# Nanobody variants against a bacterial toxin

The target is the cytotoxic translational repressor of a bacterial toxin-antitoxin stability system.

Target sequence: MVFYDEDIKNDIKKGVLPQQIARLFVHAFQALDQTGDLNLFDIKKLKTSSSDEFYRLRKGKYRAIFTMSGRDFYVHAITKRGEVYRKWP

Starting nanobody (numbered sequentially along the chain): QVQLVESGGGLVQPGGSLRLSCAASGFLLDDALLIWVRQAPGKGPEWIAYILDDVAKYRDDSTKGRFTISRDNAKNTLYLQMTSLKPEDTALYYCARIELDGNGDEYRGPGTQVTVSS

A model of the two together, with the target as the first chain:
């Protein structure tokens, strides 16, 4: 299953994350959830010393940060590369 | 050369507060994933909070209510403000910078010890 952080929904509502871009990431995570094939997209495993495994999926100027647990995907953020995001009030 | 140096740890009573600092050199904070990780005795390393493009994320609601990650770009420094400290927060705390492009390499400091003694 794919779970999205509440901040992602808020970023869409505020126009910070364009709806068209959000749809590209939703389709990407749906495909990952269905196939289990990380090679379908521009994904890198981040080399953290944490016991959780962090990944970065890139699409154009945007990237998603996510973790995996078993068969589940936890999408933490979808951000534009090299730009400052507003914190959620 | 990338370097991270933590400070601000120590011995504190339950309910107390500490502010951890992580001074960075050799890179700008704006272009990386910046993360606080802790390792308690007998446990694996656990991420607590990270910041990416001024967006803060926390592992769970209990640390979110007590811990605050922030950064000061002018000082090139990452912070972790901890309040309402509990004995279970006793751990070695370190900061890390994770490259988001390339190989996803981690650069981490040696850590600072936080001990909450009841």
């Amino acid at each position: 299953m794919v779970f999205y952080d509440e901040d992602i929904k808020n970023d869409i509502k505020k126009g910070v994350l364009p709806q068209q871009i959000a749809r590209l990431f939703v389709h990407a995570f749906q495909a990952l959830d269905q196939t289990g094939d990380l090679n379908l997209f521009d994904i890198k495993k981040l080399k953290t010393s944490s016991s959780d495994e962090f990944y970065r999926l890139r699409k154009g100027k945007y990237r998603a940060i996510f973790t995996m647990s078993g068969r589940d995907f936890y999408v933490h953020a979808i951000t534009k590369r090299g730009e400052v995001y507003r914190k959620w009030p | 050369q990338v370097q991270l140096v933590e400070s601000g740890g120590g011995l504190v009573q339950p309910g107390g507060s500490l502010r951890l600092s992580c001074a960075a050199s050799g890179f700008l904070l704006d272009d990386a994933l910046l993360i606080w990780v802790r390792q308690a005795p007998g446990k694996g390393p656990e991420w607590i909070a990270y910041i990416l493009d001024d967006v803060a994320k926390y592992r769970d609601d209990s640390t979110k209510g007590r811990f605050t990650i922030s950064r000061d770009n002018a000082k090139n420094t990452l912070y972790l403000q901890m309040t309402s400290l509990k004995p279970e927060d006793t751990a070695l705390y370190y900061c890390a910078r994770i490259e988001l492009d390339g190989n996803g390499d981690e650069y981490r400091g040696p850590g600072t010890q936080v001990t909450v003694s009841s």

All structures and binding outcomes here come from computation rather than measurement.

## Mutant 1

How does the starting nanobody respond to N103H and E106M in CDR3?

Result: The mutant comes out behind in the prediction, leaving the start as the incumbent. The swaps replace an amide with a ring and remove a negative charge. Neither design is placed reliably on the target, so contacts cannot explain the difference.

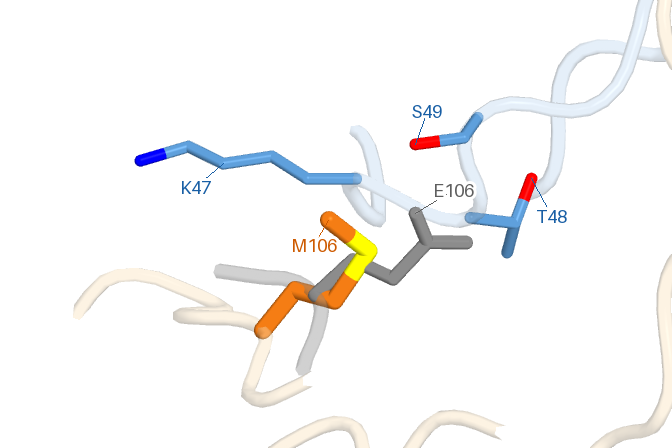
Binder swap E106M, with the old side chain in gray, the new one in orange and target K47, T48 and S49 in blue. Throughout, dashed lines are the polar contacts of just the one model drawn; the text follows the consensus of the predictions, so the two can differ.

## Mutant 2

What follows from I35L in CDR1 and K57R in CDR2?

Result: Predicted affinity decreases, and both swaps are dropped. Position 35 stays hydrophobic and position 57 stays positive, which suggests that shape matters, but the binding geometry remains too uncertain to say how.

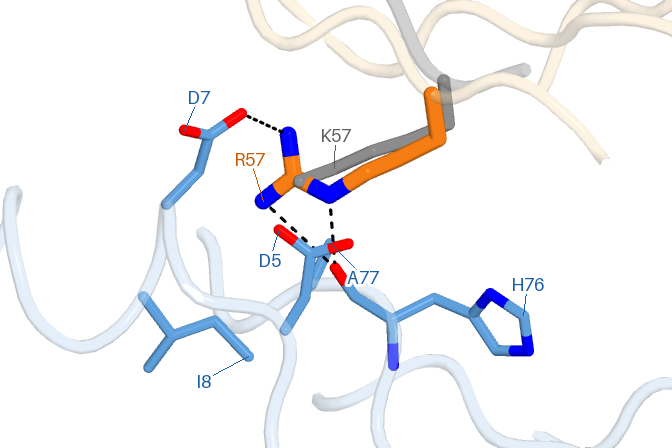
Binder swap K57R with target D5, D7, I8, H76 and A77.

## Mutant 3

What happens when CDR3 takes G102R and G104L?

Result: The pair is predicted to destabilize the complex, so the start remains the incumbent. Replacing glycines adds bulk and restricts the backbone, which may hinder the loop, though there is no dependable structure to check this against.

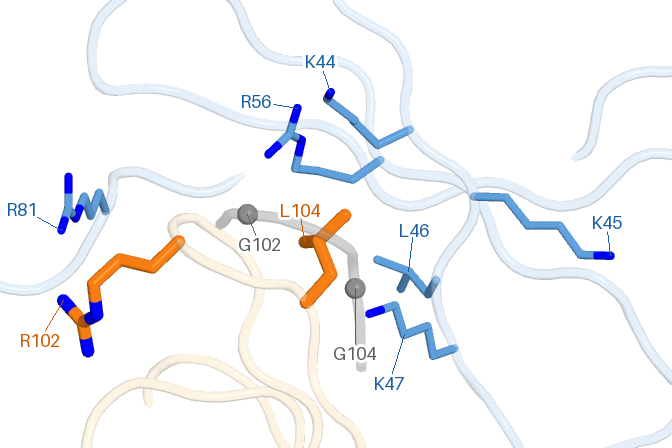
Binder swaps G102R and G104L with target K44, K45, L46, K47, R56 and R81.

## Mutant 4

How does a mutant with L33M in CDR1 and D54N in CDR2 compare?

Result: It comes out ahead in the prediction and becomes the incumbent. The nanobody now has a credible placement, with M33 resting against target F54. Flexible methionine may fit this aromatic ring better than branched leucine does. Binder N54 makes no lasting target contact, but removing a charge could matter indirectly, so neither swap gets sole credit.

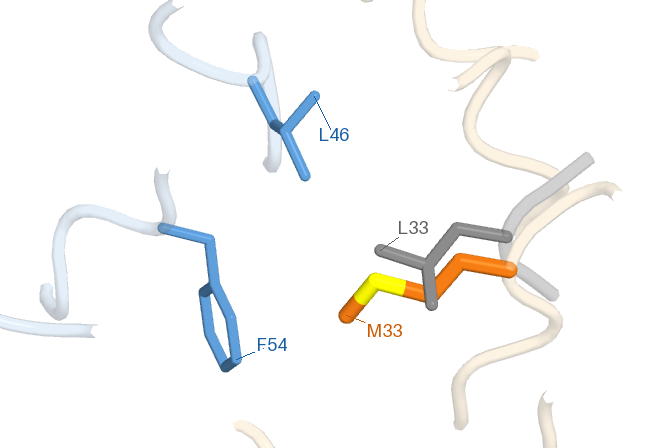
Binder swap L33M with target L46 and F54.

## Mutant 5

What do K57H in CDR2 and D101W in CDR3 do to the complex?

Result: They are predicted to destabilize it severely and are discarded. In the incumbent, binder K57 forms salt bridges with target D5 and D7 and a hydrogen bond to the backbone of target H76, while binder D101 pairs with target R81. The mutant cannot be positioned reliably. Histidine is shorter than lysine and mostly neutral, and tryptophan is bulky and uncharged, so both swaps plausibly break charge pairing.

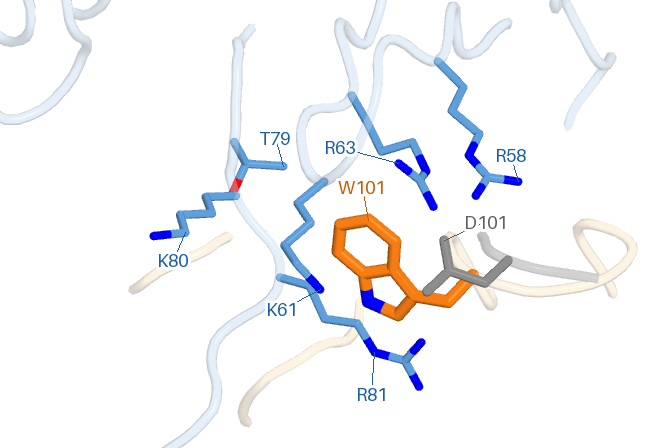
Binder swap D101W with target R58, K61, R63, T79, K80 and R81.

## Mutant 6

Where do L52V in CDR2 and I98V in CDR3 leave the design?

Result: Predicted affinity increases greatly, and both valines join the incumbent. They keep their predecessors' partners: binder V52 meets target I65, and V98 meets target L46 and T48. Elsewhere, binder Y50, D53 and V55 gain packing against target I65, K80 and T79, respectively, while binder L100 leaves I65. Smaller hydrophobic side chains may let the surrounding loops settle closer, although the two contributions cannot be separated.

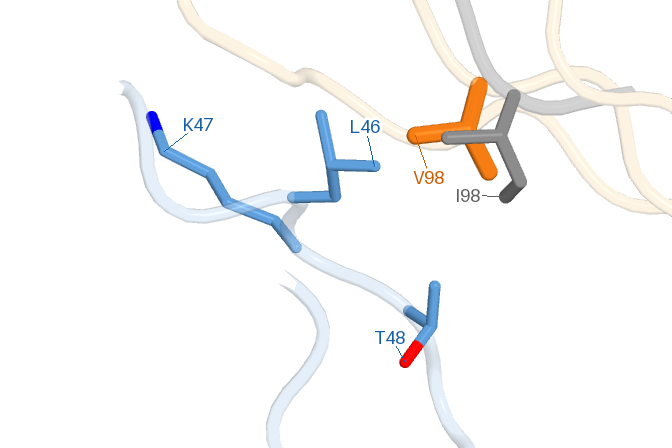
Binder swap I98V with target L46, K47 and T48.

## Mutant 7

What is the effect of D101R and G104Q, both in CDR3?

Result: The mutant falls behind in the prediction, and the incumbent stays. Binder D101 has salt bridges to target R58, R63 and R81, whereas R101 only grazes target R56, probably repelled by this positive patch. Binder G104 shares a backbone hydrogen bond with target K47, which Q104 reduces to a faint contact. Either loss could account for the outcome.

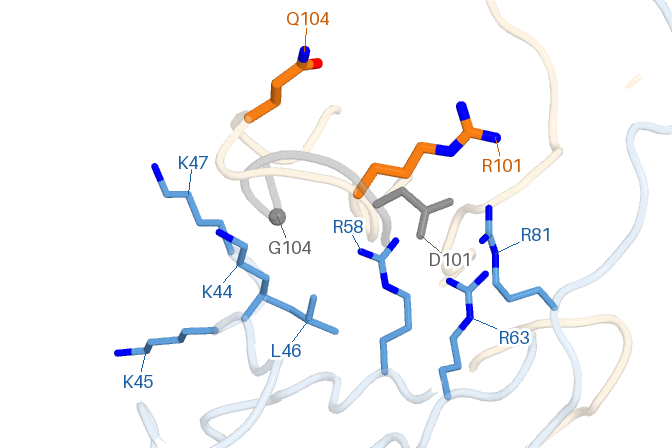
Binder swaps D101R and G104Q with target K47, R58, R63 and R81.

## Mutant 8

How does the incumbent respond to I35V in CDR1 and E99A in CDR3?

Result: Predicted affinity decreases sharply, so neither swap is kept. Binder I35 brushes target F54, while the shorter V35 has no consistent contact. Position 99 touches target L46 lightly either way. Binder W47 gains packing with target S50, and binder D53 loses it with target K80. These modest changes do not readily explain so large an effect.

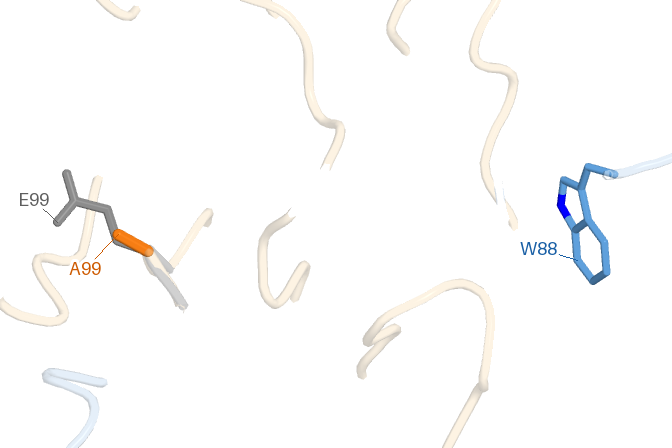
Binder swap E99A with target W88.

## Mutant 9

What comes of combining V55L in CDR2 with D105W in CDR3?

Result: This mutant comes out far behind in the prediction and is set aside. Binder position 55 still lies against target T79, though nearby binder D53 loses its packing with target K80. Binder D105 forms a salt bridge with target K47, whereas W105 merely leans on that lysine. The added surface probably fails to replace the charge pairing, and the longer leucine may also disturb CDR2.

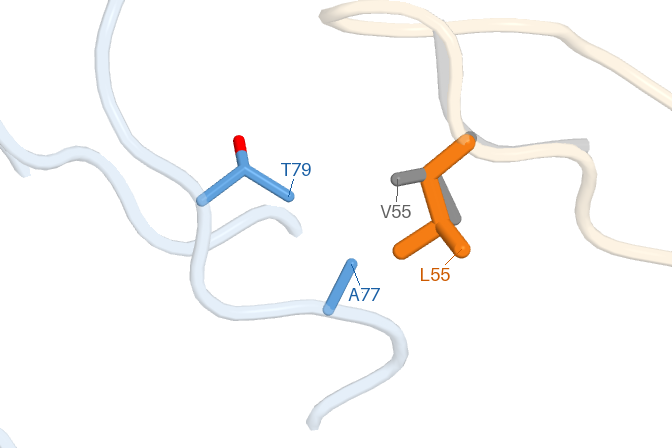
Binder swap V55L with target A77 and T79.

## Mutant 10

How do F27V in CDR1 and V98W in CDR3 affect the complex?

Result: Strong destabilization is predicted, and the incumbent holds. Before the swaps, binder F27 skims target W88 and binder V98 sits against target L46 and T48. Afterward, no trustworthy binding arrangement emerges. Tryptophan may be too large for the space valine fills, though losing the ring at 27 could contribute.

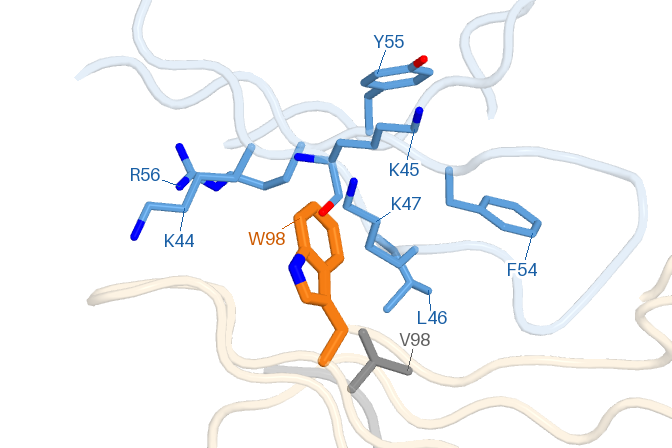
Binder swap V98W with target K45, L46, K47, F54 and R56.

## Mutant 11

What if CDR3 carries V98T and D101W?

Result: Predicted affinity decreases steeply, and the swaps are rejected. In the incumbent, V98 contacts target L46 and T48, and D101 pairs with target R58, R63 and R81. The mutant's placement is uncertain. Threonine puts a hydroxyl in a nonpolar side chain's place, and tryptophan removes the acid. D101W also appears in mutant 5, making it a suspect, but neither mutant tests it alone.

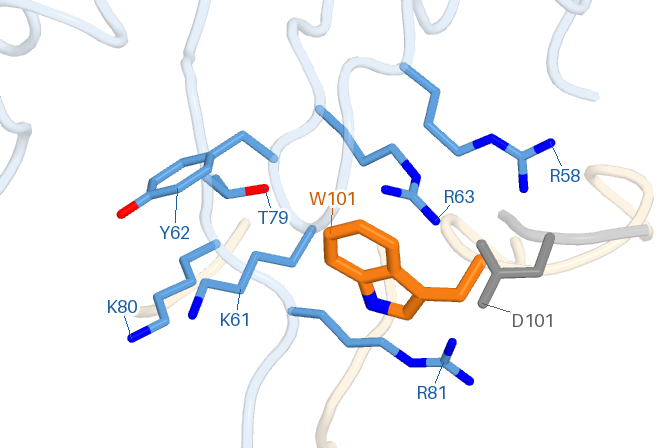
Binder swap D101W with target R58, K61, Y62, R63 and R81.

## Mutant 12

How does the design fare with R59L in CDR2 and V98A in CDR3?

Result: It lands far behind in the prediction, leaving the incumbent unchanged. The mutant has no well-defined position on the target. Leucine cannot reproduce the salt bridge from binder R59 to target D52, and alanine may be too short to reach target L46 and T48 as valine does. Either swap could be responsible.

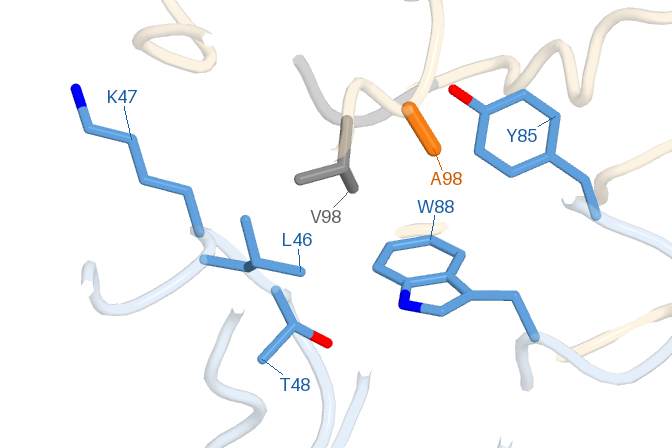
Binder swap V98A with target L46, K47, T48, Y85 and W88.

## Mutant 13

What changes with G26I in CDR1 and N103E in CDR3?

Result: The swaps are predicted to destabilize the complex and are not carried forward. Binder position 26 loses its glancing contact with target W88. Binder E103, like N103, only skirts target K44, K45 and K47, so the new acid gains no salt bridge. Meanwhile, binder D101 loses its bridge to target R63, which may explain part of the cost.

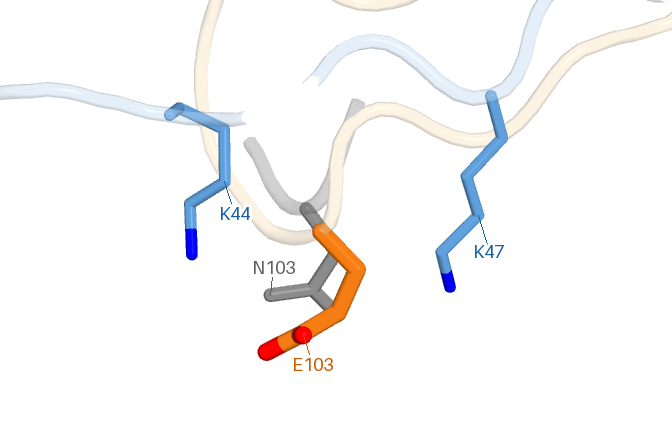
Binder swap N103E with target K44 and K47.

## Mutant 14

How does I35V in CDR1 perform alongside N103D in CDR3?

Result: Predicted affinity decreases by a wide margin, and the incumbent remains. Binder D103 stays at the fringe of target K44, K45 and K47, and V35 again loses touch with target F54. Framework Y94 trades packing against target S49 for a hydrogen bond. The large setback shared with mutant 8 casts suspicion on I35V. Isoleucine may support the nanobody's own structure, which target contacts would not reveal.

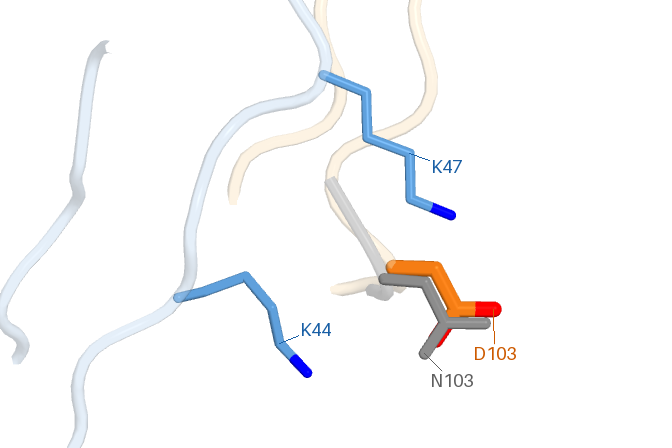
Binder swap N103D with target K44 and K47.

## Mutant 15

What follows from A32Y in CDR1 and D101E in CDR3?

Result: The pair is predicted to stabilize the complex, making this mutant the incumbent. Binder E101 keeps the salt bridges to target R58 and R63, while the bridge to target R81 becomes a packing contact. Glutamate's extra reach may suit the arginine patch. Neither A32 nor Y32 steadily contacts the target, but tyrosine could shape the binder's loops, so the source of the gain is unresolved.

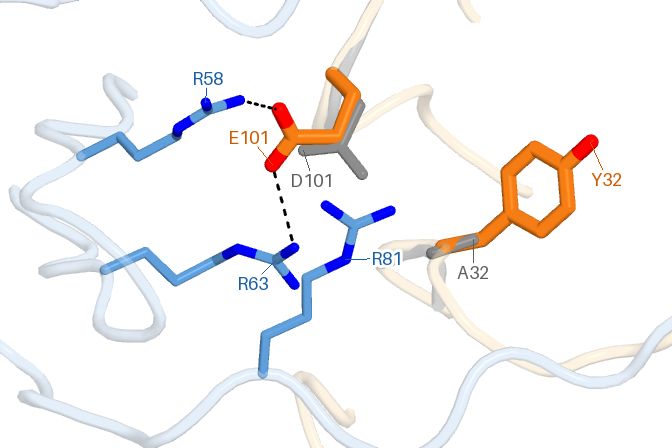
Binder swaps D101E and A32Y with target R58, R63 and R81.

## Mutant 16

Where do E101D and G104T in CDR3 leave the design?

Result: It comes out far behind in the prediction, so E101 and G104 stay. Binder D101 now pairs with target R56 and R58 rather than R58 and R63, and T104 loses glycine's backbone hydrogen bond to target K47. Binder V98 shifts from target L46 to T48, and binder Y94 switches from packing to hydrogen bonding with target S49. Since aspartate serves well in mutant 6, branched threonine distorting the loop is the likelier cause.

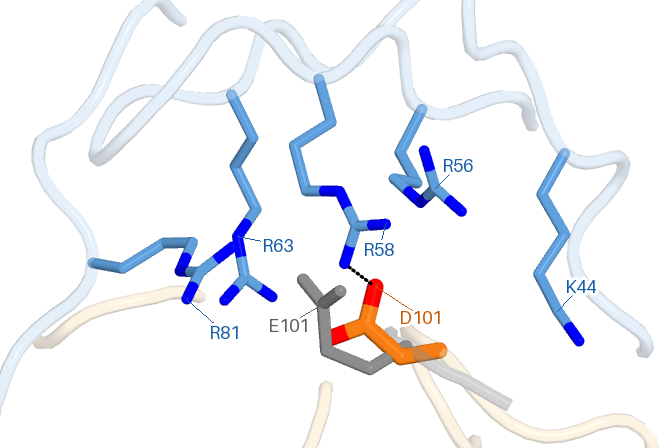
Binder swap E101D with target K44, R56, R58, R63 and R81.

## Mutant 17

What is the effect of L28Y in CDR1 and D105Q in CDR3?

Result: Predicted affinity decreases, and the incumbent stands. Binder L28 rests against target W88, while Y28 spreads across target R86, K87, W88 and P89. Binder D31 also gains contact with target Y85. However, neutral Q105 only brushes target K47, where D105 makes a salt bridge. As in mutant 9, extra packing apparently fails to offset that lost charge pair.

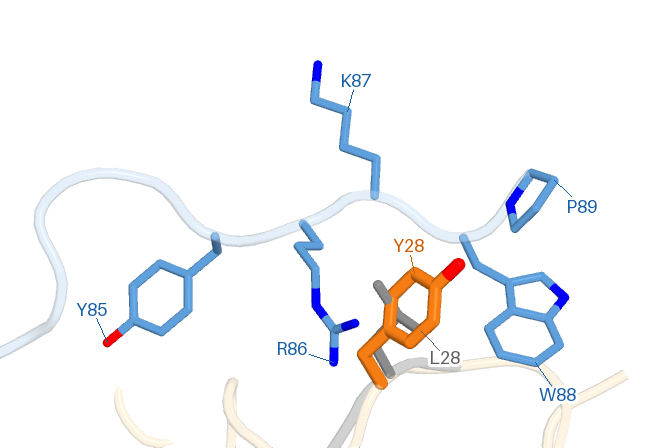
Binder swap L28Y with target Y85, R86, K87, W88 and P89.

## The final design

Mutant 15 is the best overall, far ahead of the start in the prediction. It carries A32Y, L33M, L52V, D54N, I98V and D101E.

Final sequence: QVQLVESGGGLVQPGGSLRLSCAASGFLLDDYMLIWVRQAPGKGPEWIAYIVDNVAKYRDDSTKGRFTISRDNAKNTLYLQMTSLKPEDTALYYCARVELEGNGDEYRGPGTQVTVSS

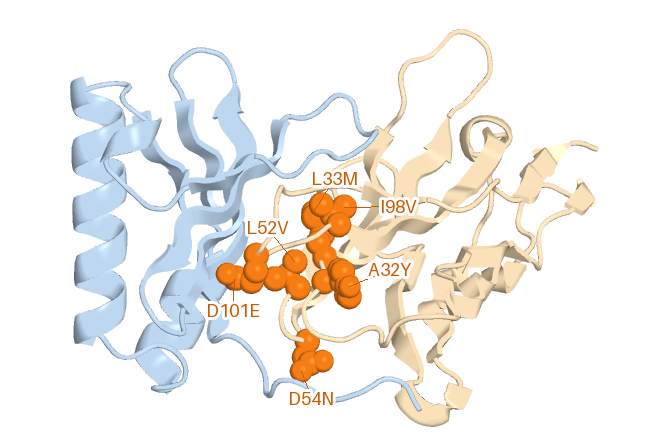
The final complex, with the target in pale blue, the binder in pale orange and side chains that differ from the start as orange spheres.

## What this target wants from a binder

The predictions favor matched charges. Acidic binder residues meet the target's basic ones: E101 pairs with R58 and R63, D31 and D53 with R63, and D105 with K47. Basic binder residues meet the target's acids, K57 pairing with D5 and D7, and R59 with D52.

They also favor closely fitted hydrophobic side chains. Binder M33, W47 and Y50 cover target F54, valines at 52 and 98 meet target I65 and L46, and binder L28 lies against target W88. Glycine appears to suit position 104, whose backbone bonds to that of target K47. Binder E106 adds hydrogen bonding to target S49, and framework P45 and Y94 pack against the same loop.

The predictions discourage removing the charges at binder 57, 59, 101 or 105, replacing G104, shortening I35, or putting a bulky, polar or very small residue at 98. Acids at 103 show no benefit despite the target lysines nearby. Because every mutant combines two swaps, these single-position preferences remain inferences, best supported where several mutants agree.